The surface covered by the binder, a nanobody, consisted of several β-strands and an adjoining helical patch on a PqqD family protein from Nocardioides. All structures and outcomes described here were predicted by computation, and none was tested experimentally.

Target sequence: MRIDDTTTLRRNPSALGTSTGDTMVLLDERGEYLELNPVGVSVWECLEQPTTFGALVLLLATEYGAAAAQVRGDVLPFLDELAERGLVLLT

Starting nanobody sequence: QLQLQESGPGLVKPSETLSLTCTVSGGSVSDEDYGWGWIRQPPGKGLEWIGHIYPDGSTLYNPSLENRVTISVDTSKNQFSLKLSSVTAADTAVYYCARLRIYNLFSAPDGVRGQGTLVTVSS

Modelled complex:
């Protein structure tokens, strides 16, 4: 999977989430799970509506007061994993 | 070659405590890169996560089971364990122990898990 700034990210509608305090567990259709830490939850919440990767990076950089390059480095591997597990759809 | 193996009684009476142990071989239960967890699959149903324990000793449990679950680590035996109290027939399932990889924004099972052990709750 290759994600660039123009790639649109959206939640798979079949993904199920359960809040566990300030963290969250996502389940795919096969019952495999990921536990998101609070930053991971913020990323997931930004995907409530379809958004491009470029826009997502800007939203998160603003929210956390962080450099866009650091946000890209932290978030891209996470999005790759979500896409690999079918929790996020890429277009 | 890291391997996980579940052990414990296959039959538990209602209202008693289900107790399982997972033995880790070919690696260390104390490795800071990994957490250790339990999942189960009731007959004819999907997988349900139970909980896991992190290297710092903190735990996260499924809220639907939270008040009945304890997960702990015994580093001297290279094992971790599950206790589920006050069981009913609904707790009948195949139980799996699993390794979780810890990343910057998430943790997840990485495919290393035991073969599973059936626990039946029955009079």
């Amino acid at each position: 999977m290759r994600i660039d700034d123009t790639t649109t990210l959206r939640r798979n509608p079949s993904a199920l989430g359960t809040s566990t305090g300030d963290t969250m567990v996502l389940l795919d259709e096969r019952g495999e799970y990921l536990e998101l830490n609070p930053v991971g939850v913020s990323v997931w919440e930004c995907l409530e509506q379809p958004t491009t990767f470029g826009a997502l990076v800007l939203l998160l950089a603003t929210e956390y007061g962080a450099a866009a390059a650091q946000v890209r480095g932290d978030v891209l591997p996470f999005l790759d994993e979500l896409a690999e597990r079918g929790l996020v759809l890429l277009t | 070659q890291l391997q996980l193996q579940e052990s414990g009684p296959g039959l538990v009476k209602p209202s008693e405590t289900l107790s399982l142990t997972c033995t880790v071989s070919g690696g260390s239960v104390s490795d800071e890169d990994y957490g250790w967890g339990w999942i189960r699959q009731p007959p004819g149903k999907g997988l349900e996560w139970i909980g896991h324990i992190y290297p710092d000793g903190s735990t996260l449990y499924n809220p639907s089971l939270e008040n009945r679950v304890t997960i702990s680590v015994d580093t001297s035996k290279n094992q971790f364990s599950l206790k589920l109290s006050s069981v009913t027939a609904a707790d009948t399932a195949v139980y799996y122990c699993a390794r979780l990889r810890i990343y910057n924004l998430f943790s997840a099972p990485d495919g290393v898990r035991g073969q599973g052990t059936l626990v039946t709750v029955s009079s």

In the starting model, CDR3 ran along target residues Y33 to N37 and reached the helices around F78. CDR2 met target E35, while the framework covered target T20, V25 and Y33. This design served as the first baseline, and each mutant was built on and compared with the baseline of the moment.

The mutant P109→T ranked far lower than the start. Proline at this CDR3 position had rested against target Y33 and made a backbone hydrogen bond to target R85. With threonine the nanobody could not be placed reliably, so no new contacts could be assigned.

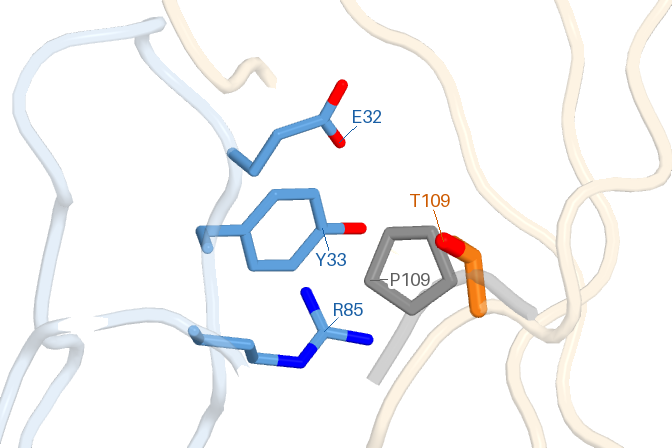
P109→T laid onto the baseline pose near target E32, Y33 and R85, with the old side chain gray, the new one orange and target residues blue. Only one of the repeated predictions is pictured each time, with dashes for its possible hydrogen bonds; the text goes by what most predictions agree on, which may be fewer bonds.

P109→V was strongly disfavored by the calculation. Valine could in principle have replaced the nonpolar contact with target Y33, but no dependable complex emerged. The loop may, in this background, have relied on proline's restraint of the backbone.

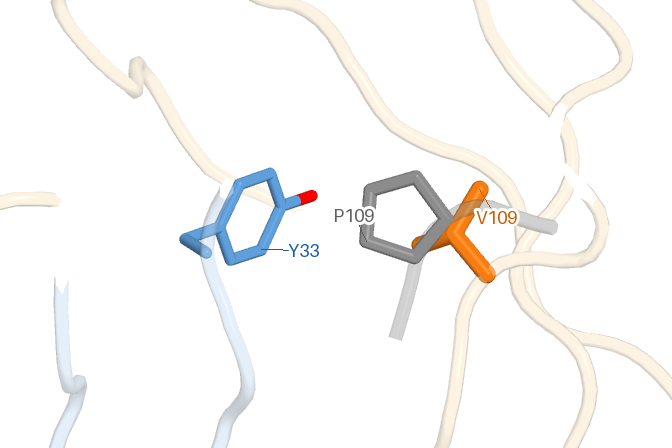
P109→V superimposed on the baseline pose, beside target Y33.

Elsewhere in CDR3, L105→T was predicted to be very harmful. Leucine had lain against target V39, G40, D74 and F78 while its backbone paired with that of target N37. The mutant's placement was uncertain, but a shorter, polar side chain would plausibly cover this largely hydrophobic patch poorly.

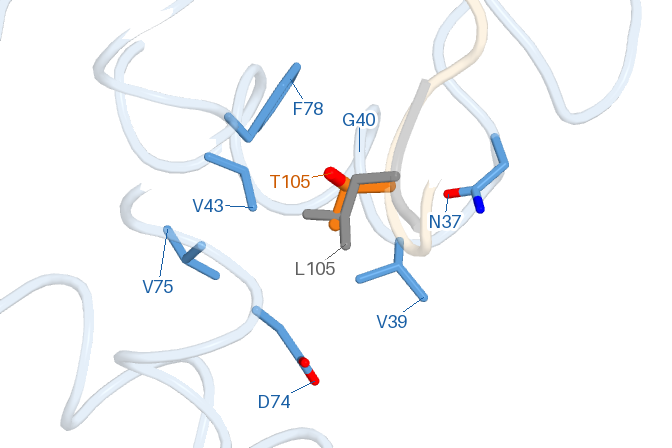
L105→T among target N37, V39, G40, D74 and F78.

With S107→M, also in CDR3, the modelled interface improved greatly, and this mutant became the baseline. Serine and methionine made the same main-chain hydrogen bond with target E35, and neither side chain had a steady target contact. The contacts therefore did not explain the gain.

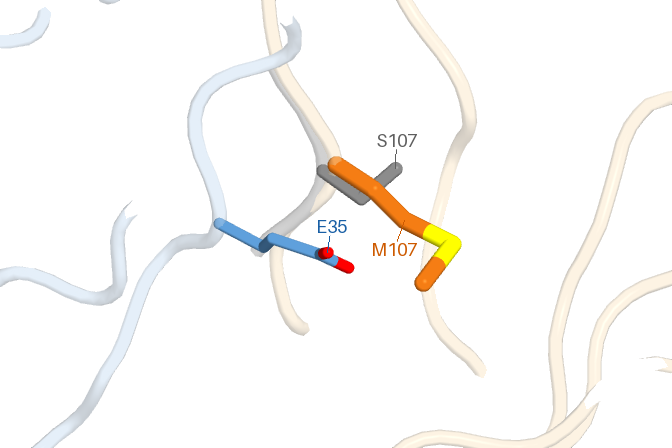
S107→M next to target E35.

L105→I was predicted to diminish binding sharply. No reliable pose remained to compare with leucine's fit against the target helices. Because isoleucine is just as large and nonpolar but branches closer to the backbone, the result suggested that shape mattered here as well as hydrophobicity.

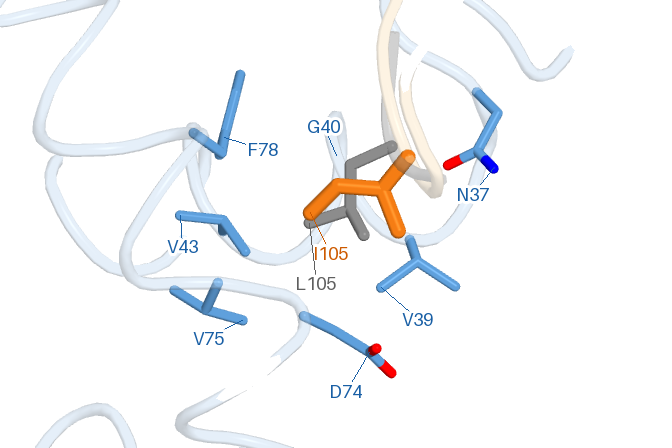
L105→I with target V39, G40, V43 and F78.

P109→T, now made alongside M107, ranked higher and was carried forward. In this baseline proline had only leaned on target Y33. Threonine kept that contact, hydrogen-bonded to the Y33 backbone through both its main chain and its hydroxyl, and bonded to target E32 and R85. Binder W49 gained a hydrogen bond to target Y33, although binder R113 lost a salt bridge with target E32. Only residue 107 distinguished this mutant from the first, so the value of threonine depended on its context.

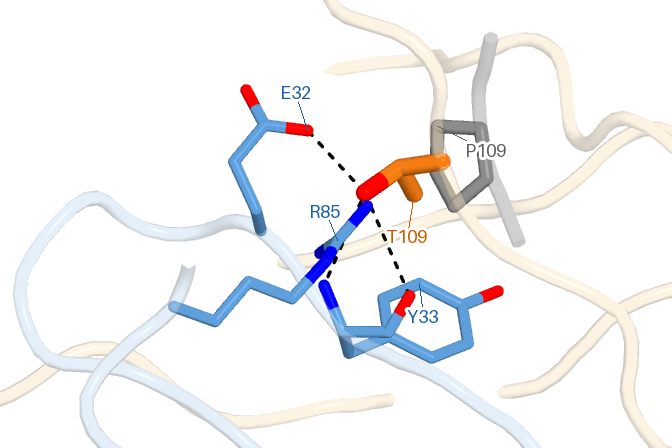
P109→T beside target E32, Y33 and R85.

The double mutant L60→Y/D110→N ranked far lower. In CDR2, L60 had sat against target T20 and E35, whereas D110 in CDR3 had only grazed target E32. Tyrosine may have been too bulky, but the complex was poorly defined and neither mutation could be blamed alone.

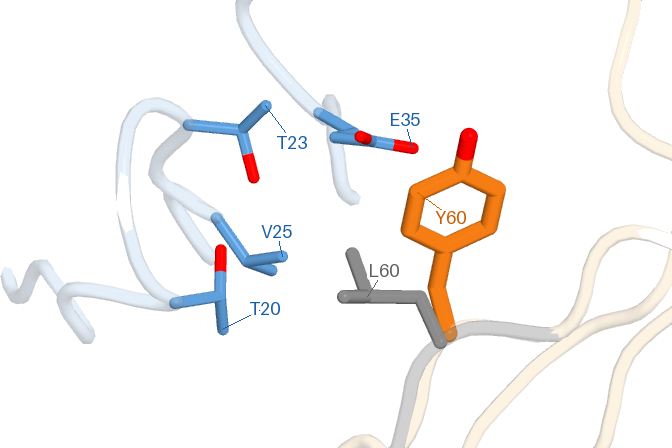
L60→Y laid onto the baseline pose near target T20, T23, V25 and E35.

The calculation disfavored N104→S/T109→D. At CDR3 position 104, serine kept the backbone hydrogen bond to target N37 but lost asparagine's bond to target D74. Aspartate retained the pairing with target Y33 and formed a salt bridge with target R85, yet brought its negative charge close to target E32. The repulsion, the lost bond or both may have outweighed the salt bridge.

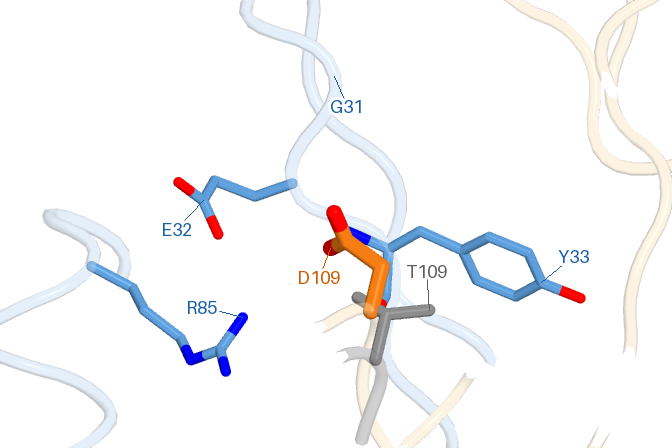
T109→D with target G31, E32, Y33 and R85.

L60→V was predicted to be helpful and joined the baseline. Valine touched target T20 and E35 just as leucine had, while binder W49 lost its hydrogen bond to target Y33. These contacts offered no clear reason for the gain, though a compact, β-branched residue may have suited this part of CDR2.

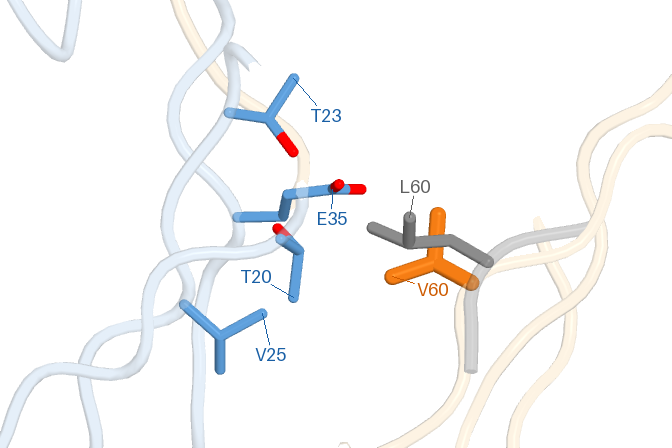
L60→V near target T20, T23, V25 and E35.

Under L100→I/T109→Y, the modelled interface deteriorated severely. Both original CDR3 residues had contacted target Y33, and threonine had also supplied hydrogen bonds that a long aromatic side chain would be unlikely to reproduce. The mutant had no trustworthy pose, and the two effects could not be separated.

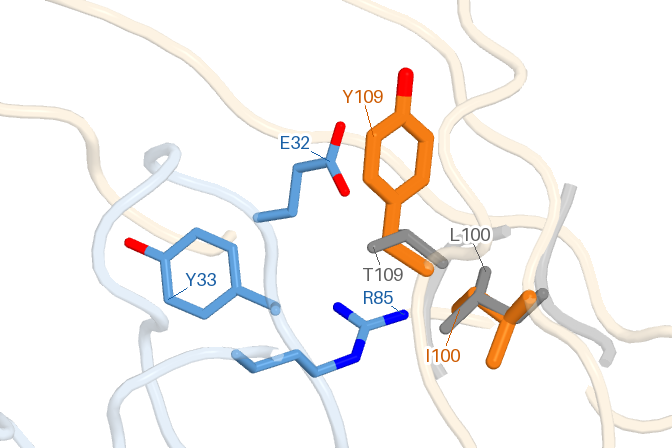
L100→I/T109→Y with target E32, Y33 and R85.

V60→N/T109→F was predicted to diminish binding. Asparagine added hydrogen bonds to target T20 and E35 but no longer packed against the latter. Phenylalanine preserved the main-chain bonds of position 109 while giving up those of the hydroxyl, to target E32, R85 and the Y33 backbone. That loss was a plausible cause, although the two mutations were not examined separately.

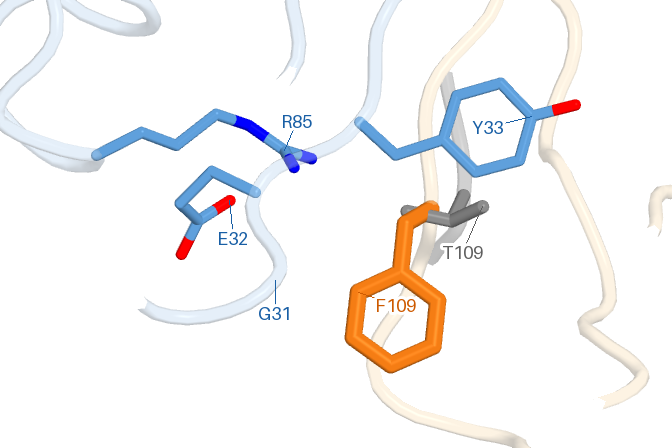
T109→F beside target G31, E32, Y33 and R85.

The pair M107→K/T109→F ranked far below the baseline. The original residues had paired with the target backbone at E35 and Y33, but the mutant could not be positioned with confidence. As the previous mutant also carried F109 and fell less, lysine may have added a penalty of its own.

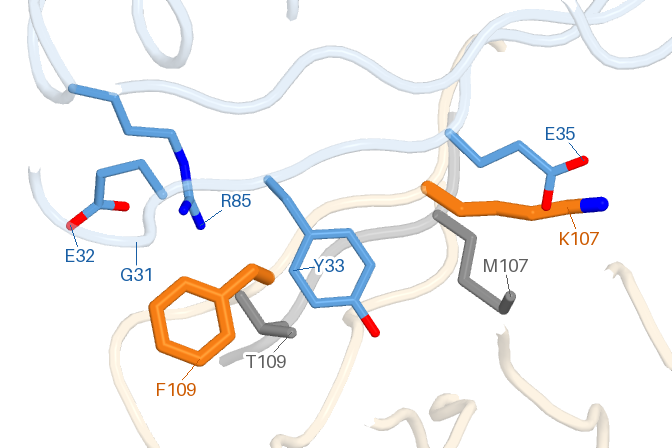
M107→K/T109→F with target E32, Y33, E35 and R85.

In the binder's CDR1, E32→R/G35→A was predicted to be harmful. Neither position touched the target consistently before or after mutation, so the contacts gave no explanation. An indirect effect on loop shape or charge was possible.

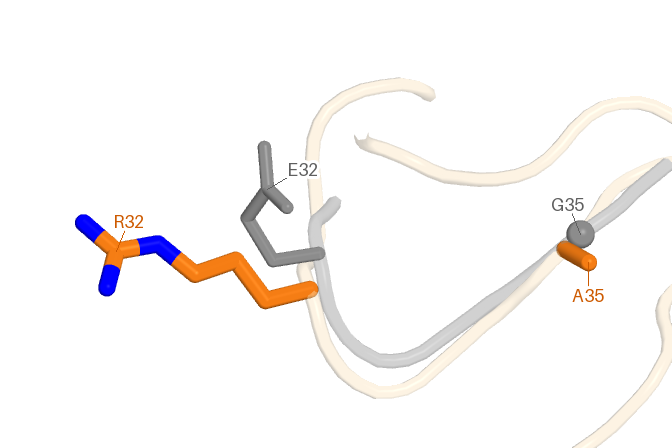
Binder mutations E32→R/G35→A, with no target residue near enough to be drawn.

H52→F/M107→H ranked lower. The CDR2 histidine had both packed against and hydrogen-bonded to target Y33 and E35, whereas phenylalanine, lacking ring nitrogens, touched only target V25. Target Y33 gained bonds to the framework backbone but lost its packing with binder L100 and T109. The new H107 kept the main-chain bond to target E35, which pointed toward position 52 without proving it responsible.

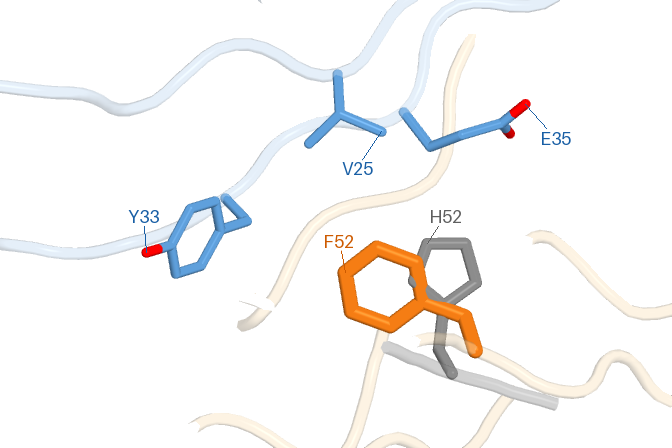
H52→F among target V25, Y33 and E35.

L105→S was heavily disfavored by the calculation. Serine kept a backbone hydrogen bond to target N37 but none of leucine's packing against target V39, G40 and F78. Binder N104 also lost its bond to target N37, and binder Y54 its packing against target E35. Together with the threonine and isoleucine mutants, this implied that the patch called for leucine's reach, shape and nonpolar character.

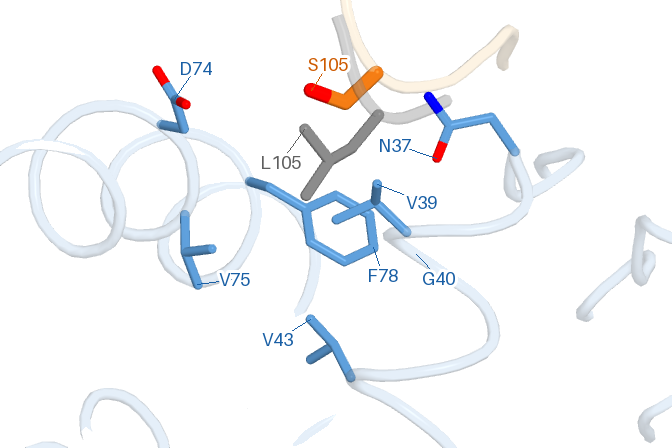
L105→S with target N37, V39, G40 and F78.

Y54→R/A108→S was predicted to boost binding, and both mutations were retained. In CDR2, arginine replaced tyrosine's hydrogen bond and packing at target E35 with a salt bridge. In CDR3, serine kept alanine's contact with target L34 and added hydrogen bonds to target R85 and the Y33 backbone. Binder G111 gained a backbone bond to target E32, while binder V60 lost contact with target E35. Both substitutions appeared to complement nearby polar groups, and either could have produced the gain.

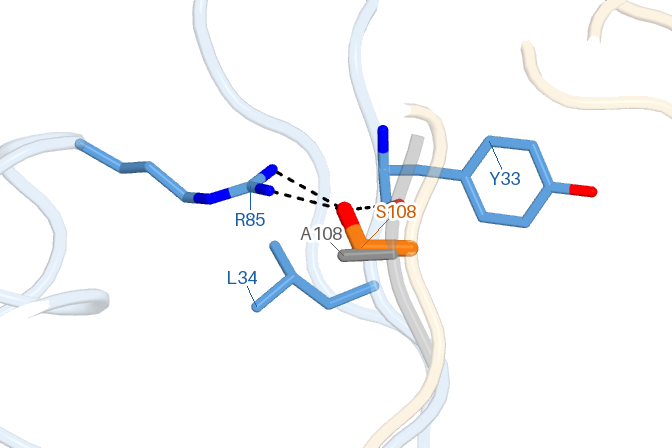
A108→S beside target Y33, L34 and R85.

The modelled interface deteriorated markedly with T109→V. Valine resembles threonine in shape but has a methyl group in place of the hydroxyl. It lost all contact with target E32 and Y33 and lay against target L34 and R85 instead. Binder G51 and S108 lost bonds to target Y33, as did binder G111 to target E32, suggesting that the hydroxyl had helped hold the loop in register.

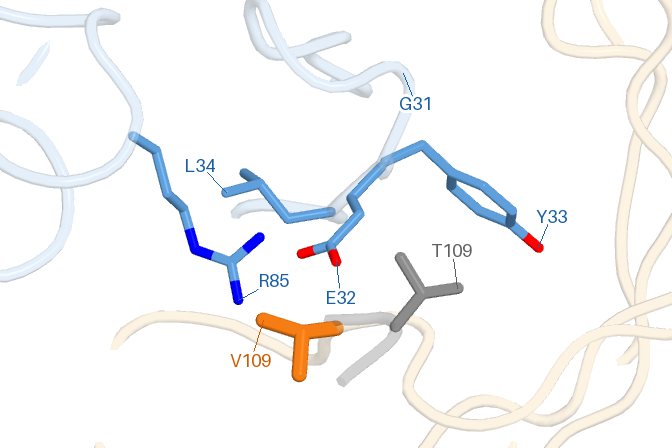
T109→V with target E32, Y33, L34 and R85.

T109→M was predicted to be highly detrimental to binding. Methionine kept the main-chain pairing with target Y33 and made a backbone bond to target R85, but reproduced neither threonine's packing nor its side-chain hydrogen bonds. Binder S108 and G111 again lost their bonds to the target strand, consistent with a need for a short, polar residue here.

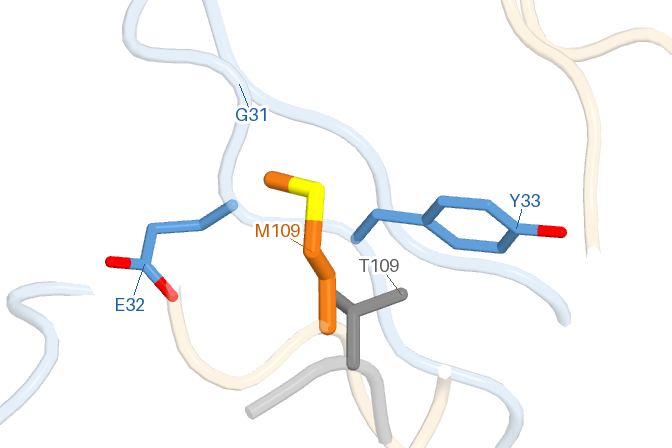
T109→M near target G31, E32 and Y33.

M107→Y ranked lower than the baseline. Tyrosine made the same main-chain hydrogen bond with target E35 as methionine, so the preference at this position again went unexplained by direct contacts.

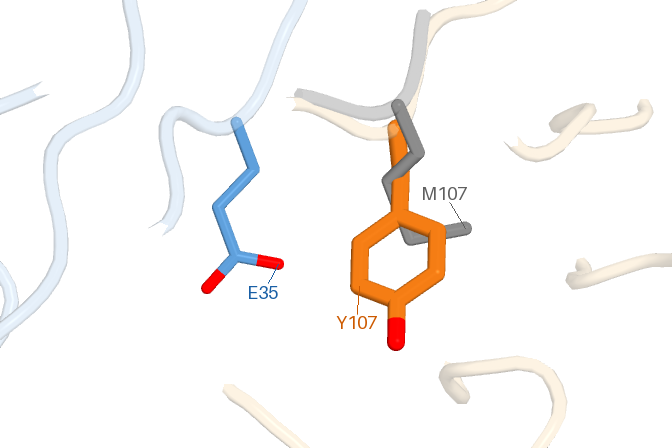
M107→Y next to target E35.

The best design overall was Y54→R/L60→V/S107→M/A108→S/P109→T, which ranked far higher than the start and had a confidently predicted interface.

Final nanobody sequence: QLQLQESGPGLVKPSETLSLTCTVSGGSVSDEDYGWGWIRQPPGKGLEWIGHIRPDGSTVYNPSLENRVTISVDTSKNQFSLKLSSVTAADTAVYYCARLRIYNLFMSTDGVRGQGTLVTVSS

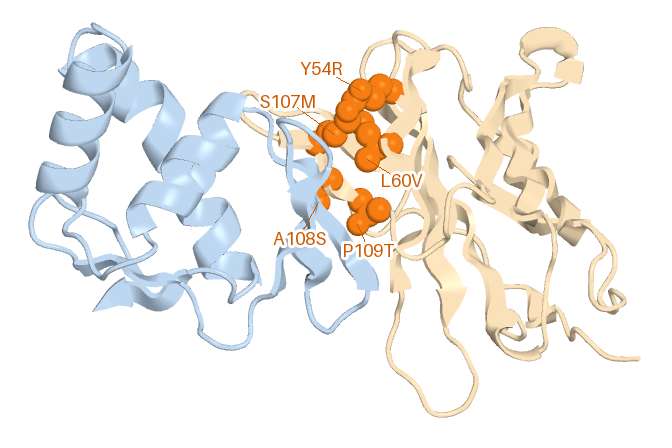
The whole final complex, with the target pale blue, the binder pale orange and side chains that differ from the start as orange spheres.

Taken together, the predictions favored a binder whose CDR3 backbone paired with target N37, E35 and Y33 through positions 105, 107 and 109. Leucine was preferred at 105 for the helical patch, beside the unvaried F106, which lay against target L34, L36, F78 and E81. Methionine was preferred at 107, for reasons the contacts did not reveal, and in its presence threonine was best at 109, where its hydroxyl reached target E32 and the Y33 backbone. A compact valine suited position 60, over target T20. Polar partners for target E35, Y33 and R85 came from binder H52, R54 and S108, although the evidence for these rested on double mutants.

The calculations argued against small polar or β-branched residues at binder position 105, tyrosine at 107, and valine or methionine at 109. Less certainly, because each was paired with another mutation, they also disfavored acidic or aromatic residues at 109, lysine or histidine at 107, tyrosine or asparagine at 60, and a ring unable to form hydrogen bonds at 52.